Client: The target is a pentapeptide repeat-containing protein from an Acidimicrobiaceae bacterium, with this sequence: METVEVKGYEIGPRADLAGADLTGANLGWADLEGADLKGADLKGANLKGANLGWADLTGADLKGAEADQFTHWPKGFDPEAAGVIRAYPPPRTGWR

The starting minibinder is: DLDDEELDELVEKIARAKGAAIEERVEEFEALSDDQQERFVRRAKRRAEEMSPSAAFRLLRVALYIAYEAGAEDAYAELAEVAARAEELVYGNQ

Computed backbone of the complex, before any changes:
């Protein structure tokens, strides 16, 4: 089982994070597939590369959370409407 | 130069990489010659065929990021095609 701990919460597939305070949390490349994030506070969290496939984000607050082209969202979720900041920078070394 | 066994080891390290370890994988991939990067991609694709669709998608997403950050355009394009197919297998019926 591929889990890690962030802000005292166990992060991993199908994690129970309902109502969790994840403000400013570094969740870059976190595996949150199928996680219960109902009502979670994700304001300002780093979600670059995170896998949120099948996650339940009902009522979650993602205002100012950061994402990139590698962030995977559950079907039907609109990150732009949620106030997610999406940055798609070019490769750091440039294409070769 | 890494041989096939060592390239397979790198694929396995990428498959289990989390957080800051992913940036270490970018550095390791950048150090490969162009030929070894091409071989890495073929070995990663082969490994993904041996995994469940979910595990394959996870491996391929991280590999895609690594190729992107290394600026390896051909590797990125090839991995993107396979990652998109894996994504459809996992999430296409949501």
């Amino acid at each position: 089982m591929e889990t890690v701990e962030v802000k005292g919460y166990e992060i991993g597939p199908r994690a129970d994070l309902a109502g969790a305070d994840l403000t400013g949390a570094n969740l870059g490349w976190a595996d949150l597939e199928g996680a219960d994030l109902k009502g979670a506070d994700l304001k300002g969290a780093n979600l670059k590369g995170a896998n949120l496939g099948w996650a339940d984000l009902t009522g979650a607050d993602l205002k100012g959370a950061e994402a990139d082209q590698f962030t995977h969202w559950p079907k039907g979720f609109d990150p732009e409407a949620a106030g997610v900041i999406r940055a798609y920078p070019p490769p750091r070394t440039g294409w070769r | 130069d890494l041989d096939d066994e060592e390239l397979d080891e790198l694929v396995e390290k990428i498959a289990r990489a989390k957080g800051a370890a992913i940036e270490e994988r970018v550095e390791e991939f950048e150090a490969l010659s162009d030929d070894q990067q091409e071989r890495f991609v073929r070995r990663a694709k082969r490994r993904a065929e041996e995994m469940s669709p979910s595990a394959a998608f996870r491996l391929l997403r991280v590999a895609l990021y690594i190729a992107y950050e290394a600026g390896a355009e051909d590797a990125y394009a090839e991995l993107a095609e396979v990652a998109a197919r894996a994504e459809e297998l996992v999430y296409g019926n949501q």

Consultant: Every structure and outcome here comes from computational prediction, and nothing is measured in an assay.

Client: The first step is Glu30Arg + Glu69Leu. These binder glutamates, in helices 2 and 4, both form salt bridges with the target's Arg92. What happens?

Consultant: The pair is predicted to diminish binding, so the starting design remains the parent, the best so far. No reliable bound arrangement emerges. Removing two negative charges and adding a positive one beside an arginine is probably unfavorable, though the swaps can't be judged separately.

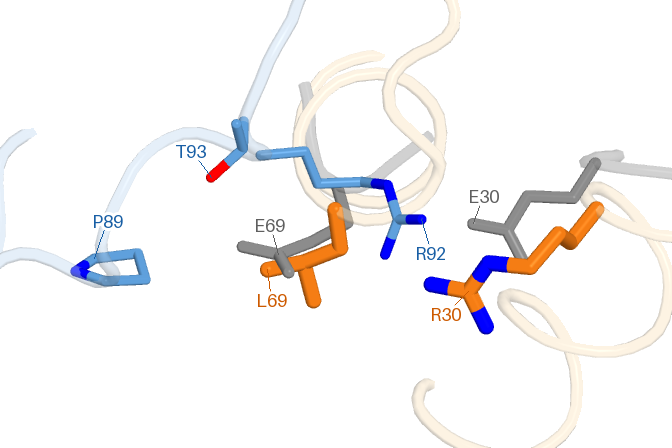
Glu69Leu and Glu30Arg near the target's Pro89, Arg92 and Thr93, with old side chains gray, new ones orange and target residues blue. Here and below, any dashes link polar atoms that lie close in one sampled model; only those that persist from model to model count as bonds in the text.

Client: What about Glu73Leu + Glu87Asp, in helix 5? Glu73 rests against the target's Trp95, and Glu87 packs and hydrogen-bonds with its His72.

Consultant: It scores about level with the parent, which stays. Leucine keeps the Trp95 contact, while the shorter aspartate hardly reaches His72. The binder's Glu69 also loses its salt bridge, so these polar contacts seem to have some slack.

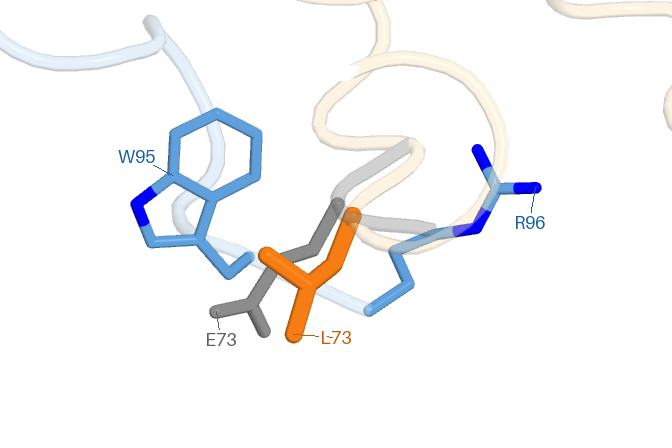
Glu73Leu beside the target's Trp95 and Arg96.

Client: And Lys18Gln? That loop lysine lies against the target's Glu2.

Consultant: Affinity is expected to stay much the same, and the swap isn't kept. Glutamine hydrogen-bonds to the target's backbone at Glu2 and Asp31, perhaps just making up for the lost positive charge near those acids.

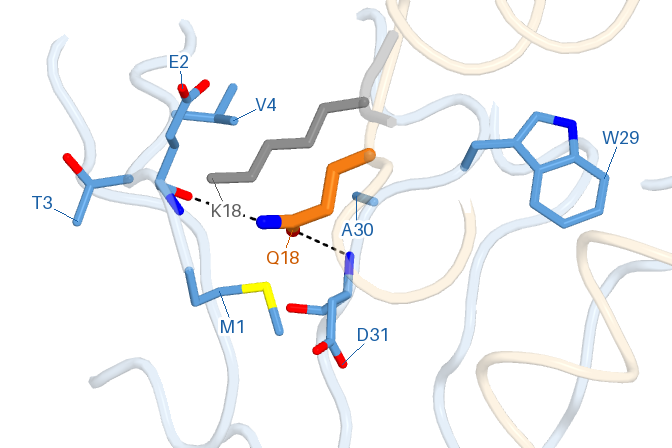
Lys18Gln among the target's Met1 to Val4 and Trp29 to Asp31.

Client: Suppose it comes as Lys18Gln + Ile22Val + Tyr68Phe. Ile22, in helix 2, touches the target's Trp29. Tyr68, in helix 4, sits among the target's Phe70, Pro90, Pro91 and Trp95, hydrogen-bonding to its Gln69 and Pro89 backbone.

Consultant: This combination is expected to enhance affinity and becomes the parent. Gln18 makes the same backbone bonds, Val22 still meets Trp29, and Phe68 keeps the ring packing without the hydrogen bonds. The binder also gains a backbone bond from Gly19 to Trp29 and a salt bridge from Asp34 to the target's Arg96. Since Lys18Gln alone was neutral, the other swaps probably matter, but neither is isolated.

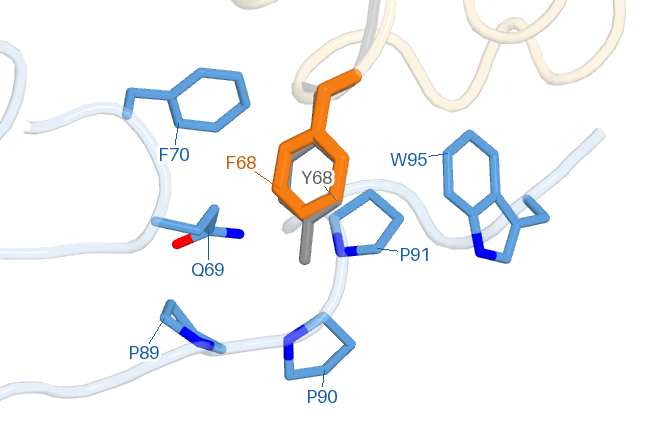
Tyr68Phe with the target's Gln69, Phe70, Pro89 to Pro91 and Trp95.

Client: How does Tyr91Phe fare? In helix 5, this tyrosine hydrogen-bonds to the target's Glu33 and lies against its Gly53, Trp54 and His72.

Consultant: It scores below the parent and is dropped. The ring keeps its neighbors but cannot bond to Glu33, and the binder loses the Gly19 bond and Val90's packing on Trp54. The hydroxyl appears useful in this parent.

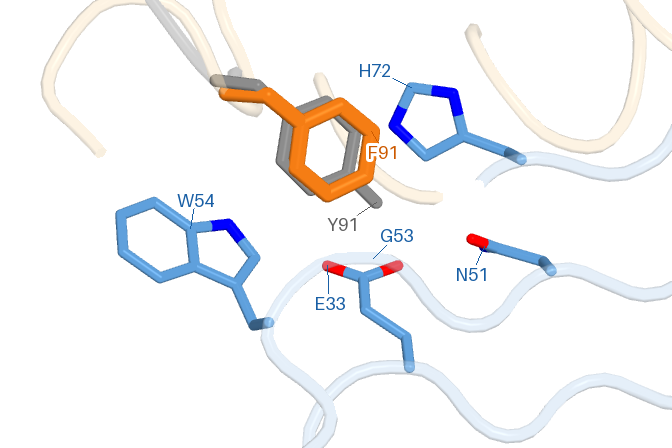
Tyr91Phe near the target's Glu33, Asn51, Gly53, Trp54 and His72.

Client: And Val22Ile + Tyr91Phe, where the valine being replaced touches the target's Trp29?

Consultant: Binding is predicted to diminish again, so the parent stands. Isoleucine still touches Trp29, but the Glu33 and Gly19 bonds disappear, as does Glu69's hold on the target's Arg92. The extra methyl group apparently doesn't compensate for the missing hydroxyl.

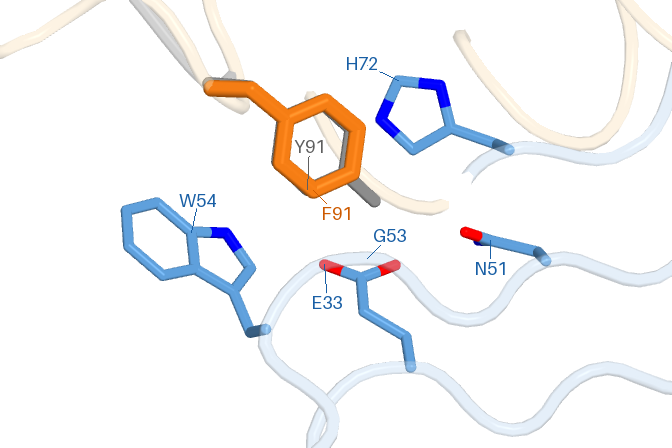
Tyr91Phe with the target's Glu33, Gly53, Trp54 and His72.

Client: Next is Arg58Trp, in helix 4. In the parent, the arginine only grazes the target's Asp31 and Glu33.

Consultant: That swap is predicted to boost binding, and it is carried forward. Tryptophan spreads across the target's Trp29, Ala30, Asp31 and Asn51, and the binder's Tyr91 picks up a hydrogen bond to Asn51. A broad, rigid ring likely buries more of this surface than a flexible, loosely engaged arginine.

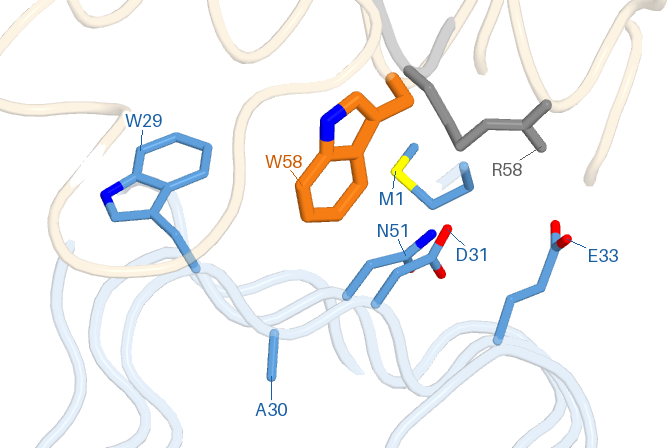
Arg58Trp beside the target's Met1, Trp29 to Asp31, Glu33 and Asn51.

Client: What of Glu23Trp + Trp58Tyr + Phe68Trp? Glu23, in helix 2, forms a salt bridge with the target's Arg92. Trp58 covers the Trp29 patch, and Phe68 sits in the proline-lined pocket.

Consultant: The result scores far below the parent and is discarded. Trp23 leans on Arg92 with no charge to pair with it. Tyr58 bonds to Trp29's backbone but packs only against Asp31 and Asn51. Trp68 keeps the same partners, although it may crowd them. Any of the three could be responsible.

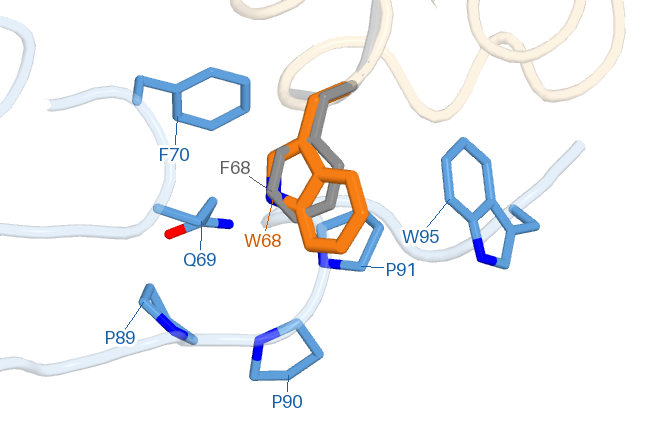
Phe68Trp amid the target's Phe70, Pro90, Pro91 and Trp95.

Client: Then take Glu30Arg + Ala70Glu + Glu87His. Glu30 now just brushes the target's Arg92 and Thr93. Ala70, ending helix 4, bonds to Thr93 through its backbone, and Glu87 holds the target's His72.

Consultant: These are expected to reduce affinity, and none is kept. Glu70 gains a salt bridge with the target's Arg96, and His87 preserves the His72 contacts. However, Arg30 brings positive charge close to Arg92, which loses its bridge to the binder's Glu23. Repulsion would fit both steps containing Glu30Arg, though neither tests it alone.

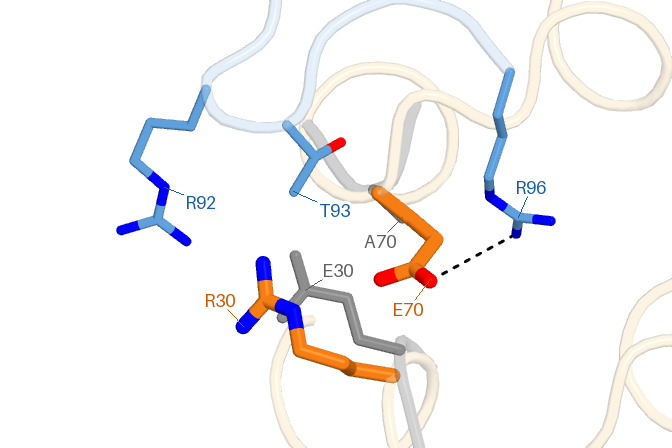
Ala70Glu and Glu30Arg near the target's Arg92, Thr93 and Arg96.

Client: How about Ala55Arg + Tyr91Phe? Ala55, in helix 4, has no lasting contact, while Tyr91 hydrogen-bonds to the target's Glu33 and Asn51.

Consultant: Together they are expected to enhance affinity, making this the new parent. Arg55 forms a salt bridge with the target's Asp31, and Phe91 keeps the ring packing without either hydrogen bond. New backbone bonds join the binder's Arg16 to Glu2 and its Val90 to Trp54. Given how Tyr91Phe fared earlier, Arg55 is the likelier source of the gain, but Trp58 has also arrived since then and may change what position 91 needs.

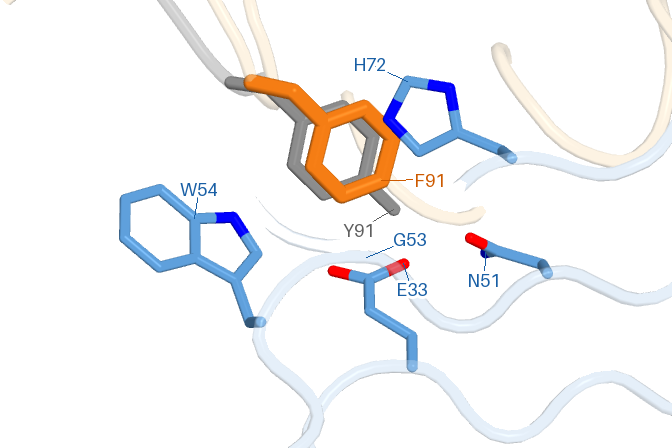
Tyr91Phe against the target's Glu33, Gly53, Trp54 and His72.

Client: What does Lys13Arg + Glu69Gln + Ala77Glu do? Lys13 in helix 1 and Ala77 in helix 5 make no consistent contact. Glu69 pairs with the target's Arg92 and bonds through its backbone to Thr93.

Consultant: Little change in binding is predicted, so the parent is retained. Arg13 and Glu77 stay clear of the target, and Gln69 only skims Arg92 and Thr93. That salt bridge seems dispensable here, possibly because other binder acids lie nearby.

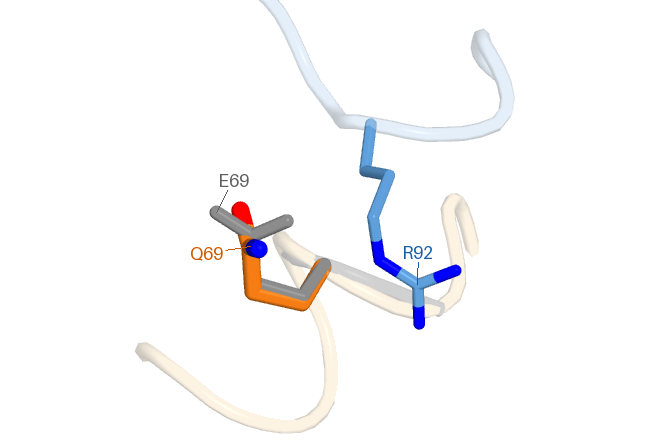
Glu69Gln beside the target's Arg92.

Client: And Glu73Leu on its own, where the glutamate rests on the target's Trp95?

Consultant: It scores about the same as the parent and isn't adopted. Leucine touches Trp95 too, suggesting that this contact depends on the side chain's carbon atoms more than its charge.

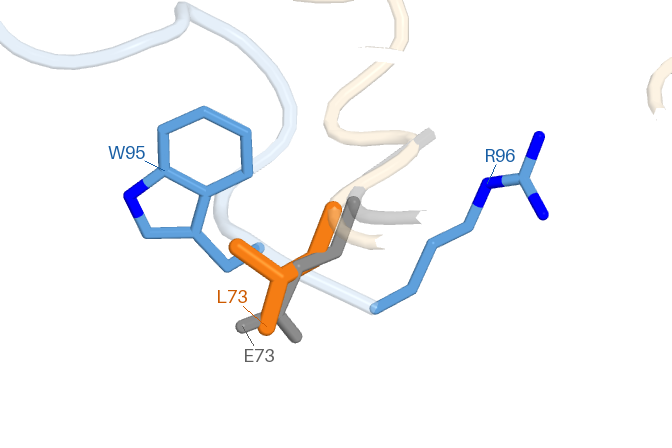
Glu73Leu next to the target's Trp95 and Arg96.

Client: Now Leu64Phe + Phe68Leu, in helix 4. Both old residues touch the target's Phe70, and Phe68 also reaches its Pro90, Pro91 and Trp95.

Consultant: This is predicted to diminish binding sharply, and the parent stays. Both new residues meet Phe70, but Leu68 misses the prolines and Trp95. The binder's Glu69 and Ala70 lose their backbone bonds to Thr93, and Glu69 loses its salt bridge. Probably the ring at 68 anchors this whole target loop, although added bulk at 64 could contribute.

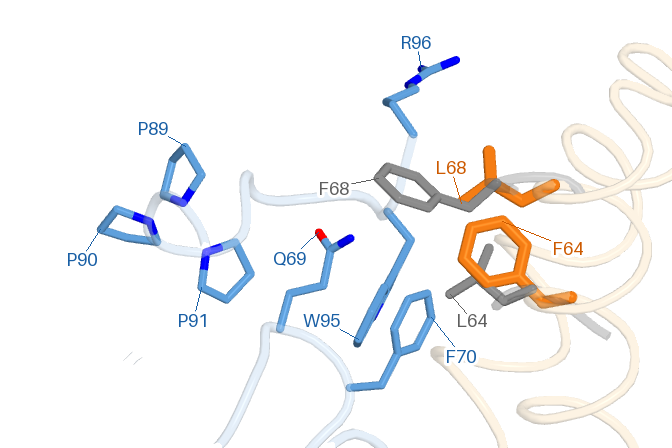
Phe68Leu and Leu64Phe near the target's Phe70, Pro90, Pro91 and Trp95.

Client: What about Val62Ile? That helix 4 valine lies against the target's Trp29.

Consultant: No real shift in affinity is expected, so valine is retained. Isoleucine makes the same contact, and the site seems to accept either branched side chain.

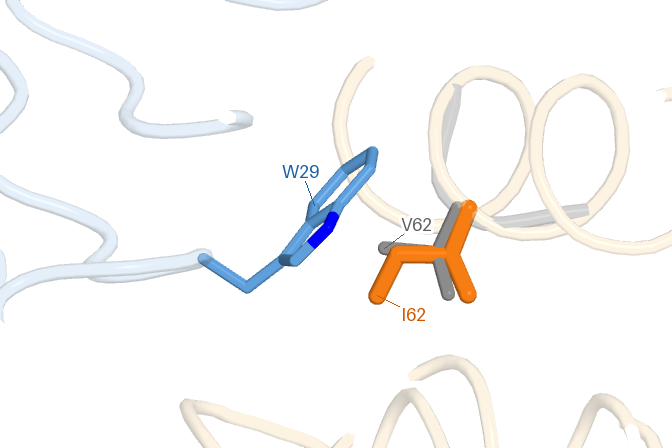
Val62Ile beside the target's Trp29.

Client: And Val62Ile + Glu69Gln + Gly92Pro? Val62 and Glu69 contact the target's Trp29 and Arg92 as before, while Gly92, in the binder's tail, has no stable partner.

Consultant: The trio scores below the parent and is set aside. Ile62 stays on Trp29, Gln69 keeps only the backbone bond to Thr93, and Pro92 scarcely touches the target's Trp54. The first two swaps were tolerated in other steps, so proline may be constraining the backbone beside Phe91, though the lost salt bridge could add to the cost.

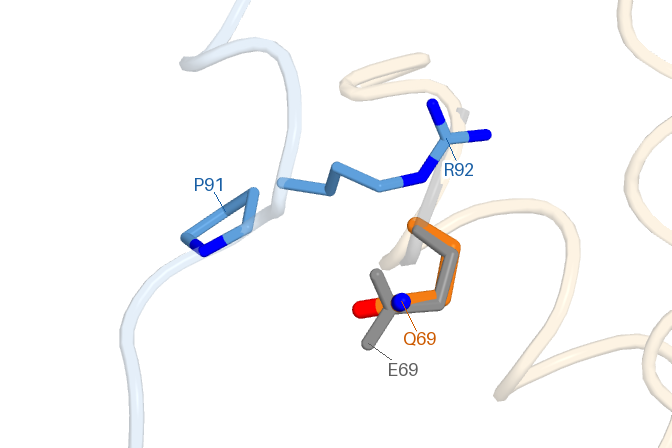
Glu69Gln near the target's Pro91 and Arg92.

Client: How does Arg55His + Phe57Thr + Ala72Trp turn out? Arg55 pairs with the target's Asp31. Phe57, in helix 4, lightly touches its Asn51 and His72, and Ala72, in a loop, grazes its Trp95 and Arg96.

Consultant: It is expected to reduce affinity greatly and isn't kept. Trp72 packs against Arg96, but His55 and Thr57 make no sustained contact, and the binder's Glu87 lets go of His72. Losing both the Asp31 bridge and the ring at 57 plausibly loosens that side, though the blame can't be divided.

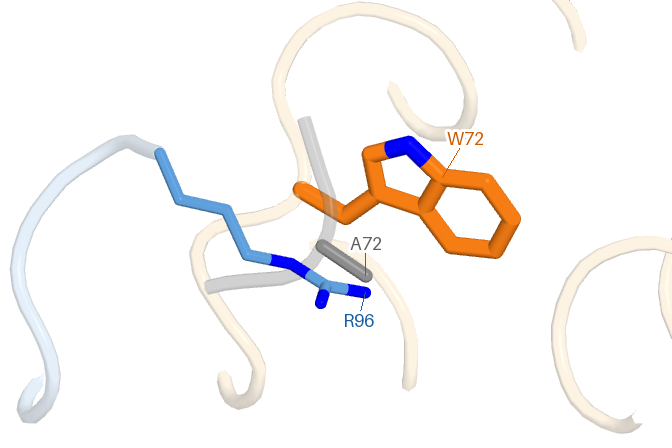
Ala72Trp beside the target's Arg96.

Client: Which design comes out best overall?

Consultant: The one carrying Lys18Gln + Ile22Val + Ala55Arg + Arg58Trp + Tyr68Phe + Tyr91Phe. It scores far above the start, with a confidently predicted interface, and its sequence is: DLDDEELDELVEKIARAQGAAVEERVEEFEALSDDQQERFVRRAKRRAEEMSPSRAFWLLRVALYIAFEAGAEDAYAELAEVAARAEELVFGNQ

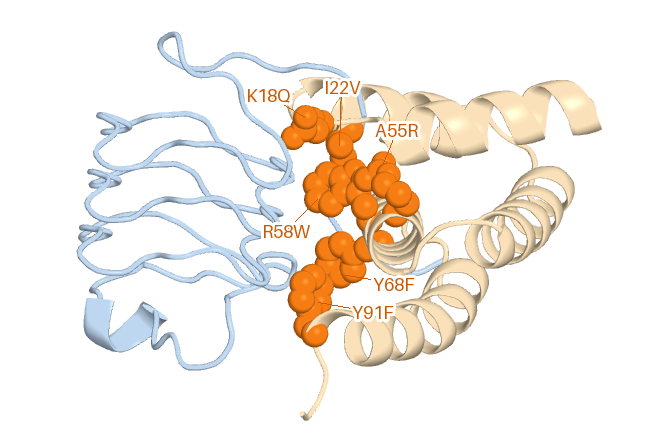
The final complex, with the target pale blue, the binder pale orange and side chains that differ from the start as orange spheres.

Client: So what does this target want from a binder?

Consultant: The predictions favor aromatic rings on three patches of its loops. Tryptophan at binder position 58, the only gain traced to a single swap, covers the target's Trp29 to Asp31 and Asn51. Phenylalanine at 68 fits among its Phe70, Pro90, Pro91 and Trp95. A ring at 91 meets its Trp54 and His72, with tyrosine preferred in an earlier parent and phenylalanine accepted alongside Arg55 and Trp58.

Around these, the binder's Val22, Val62, Leu64 and Tyr65 supply hydrophobic packing on Trp29 and Phe70, while Gln18 and Gly19 bond to the target's backbone. The favored charges are complementary, with arginine at 55 facing the target's Asp31 and acids facing its Arg92. Positions 62 and 73 tolerate some variation.

The things to avoid, all inferred from combined swaps, are positive charge near the target's Arg92, leucine or tryptophan at binder position 68, proline at 92, and giving up Arg55 and Phe57 together.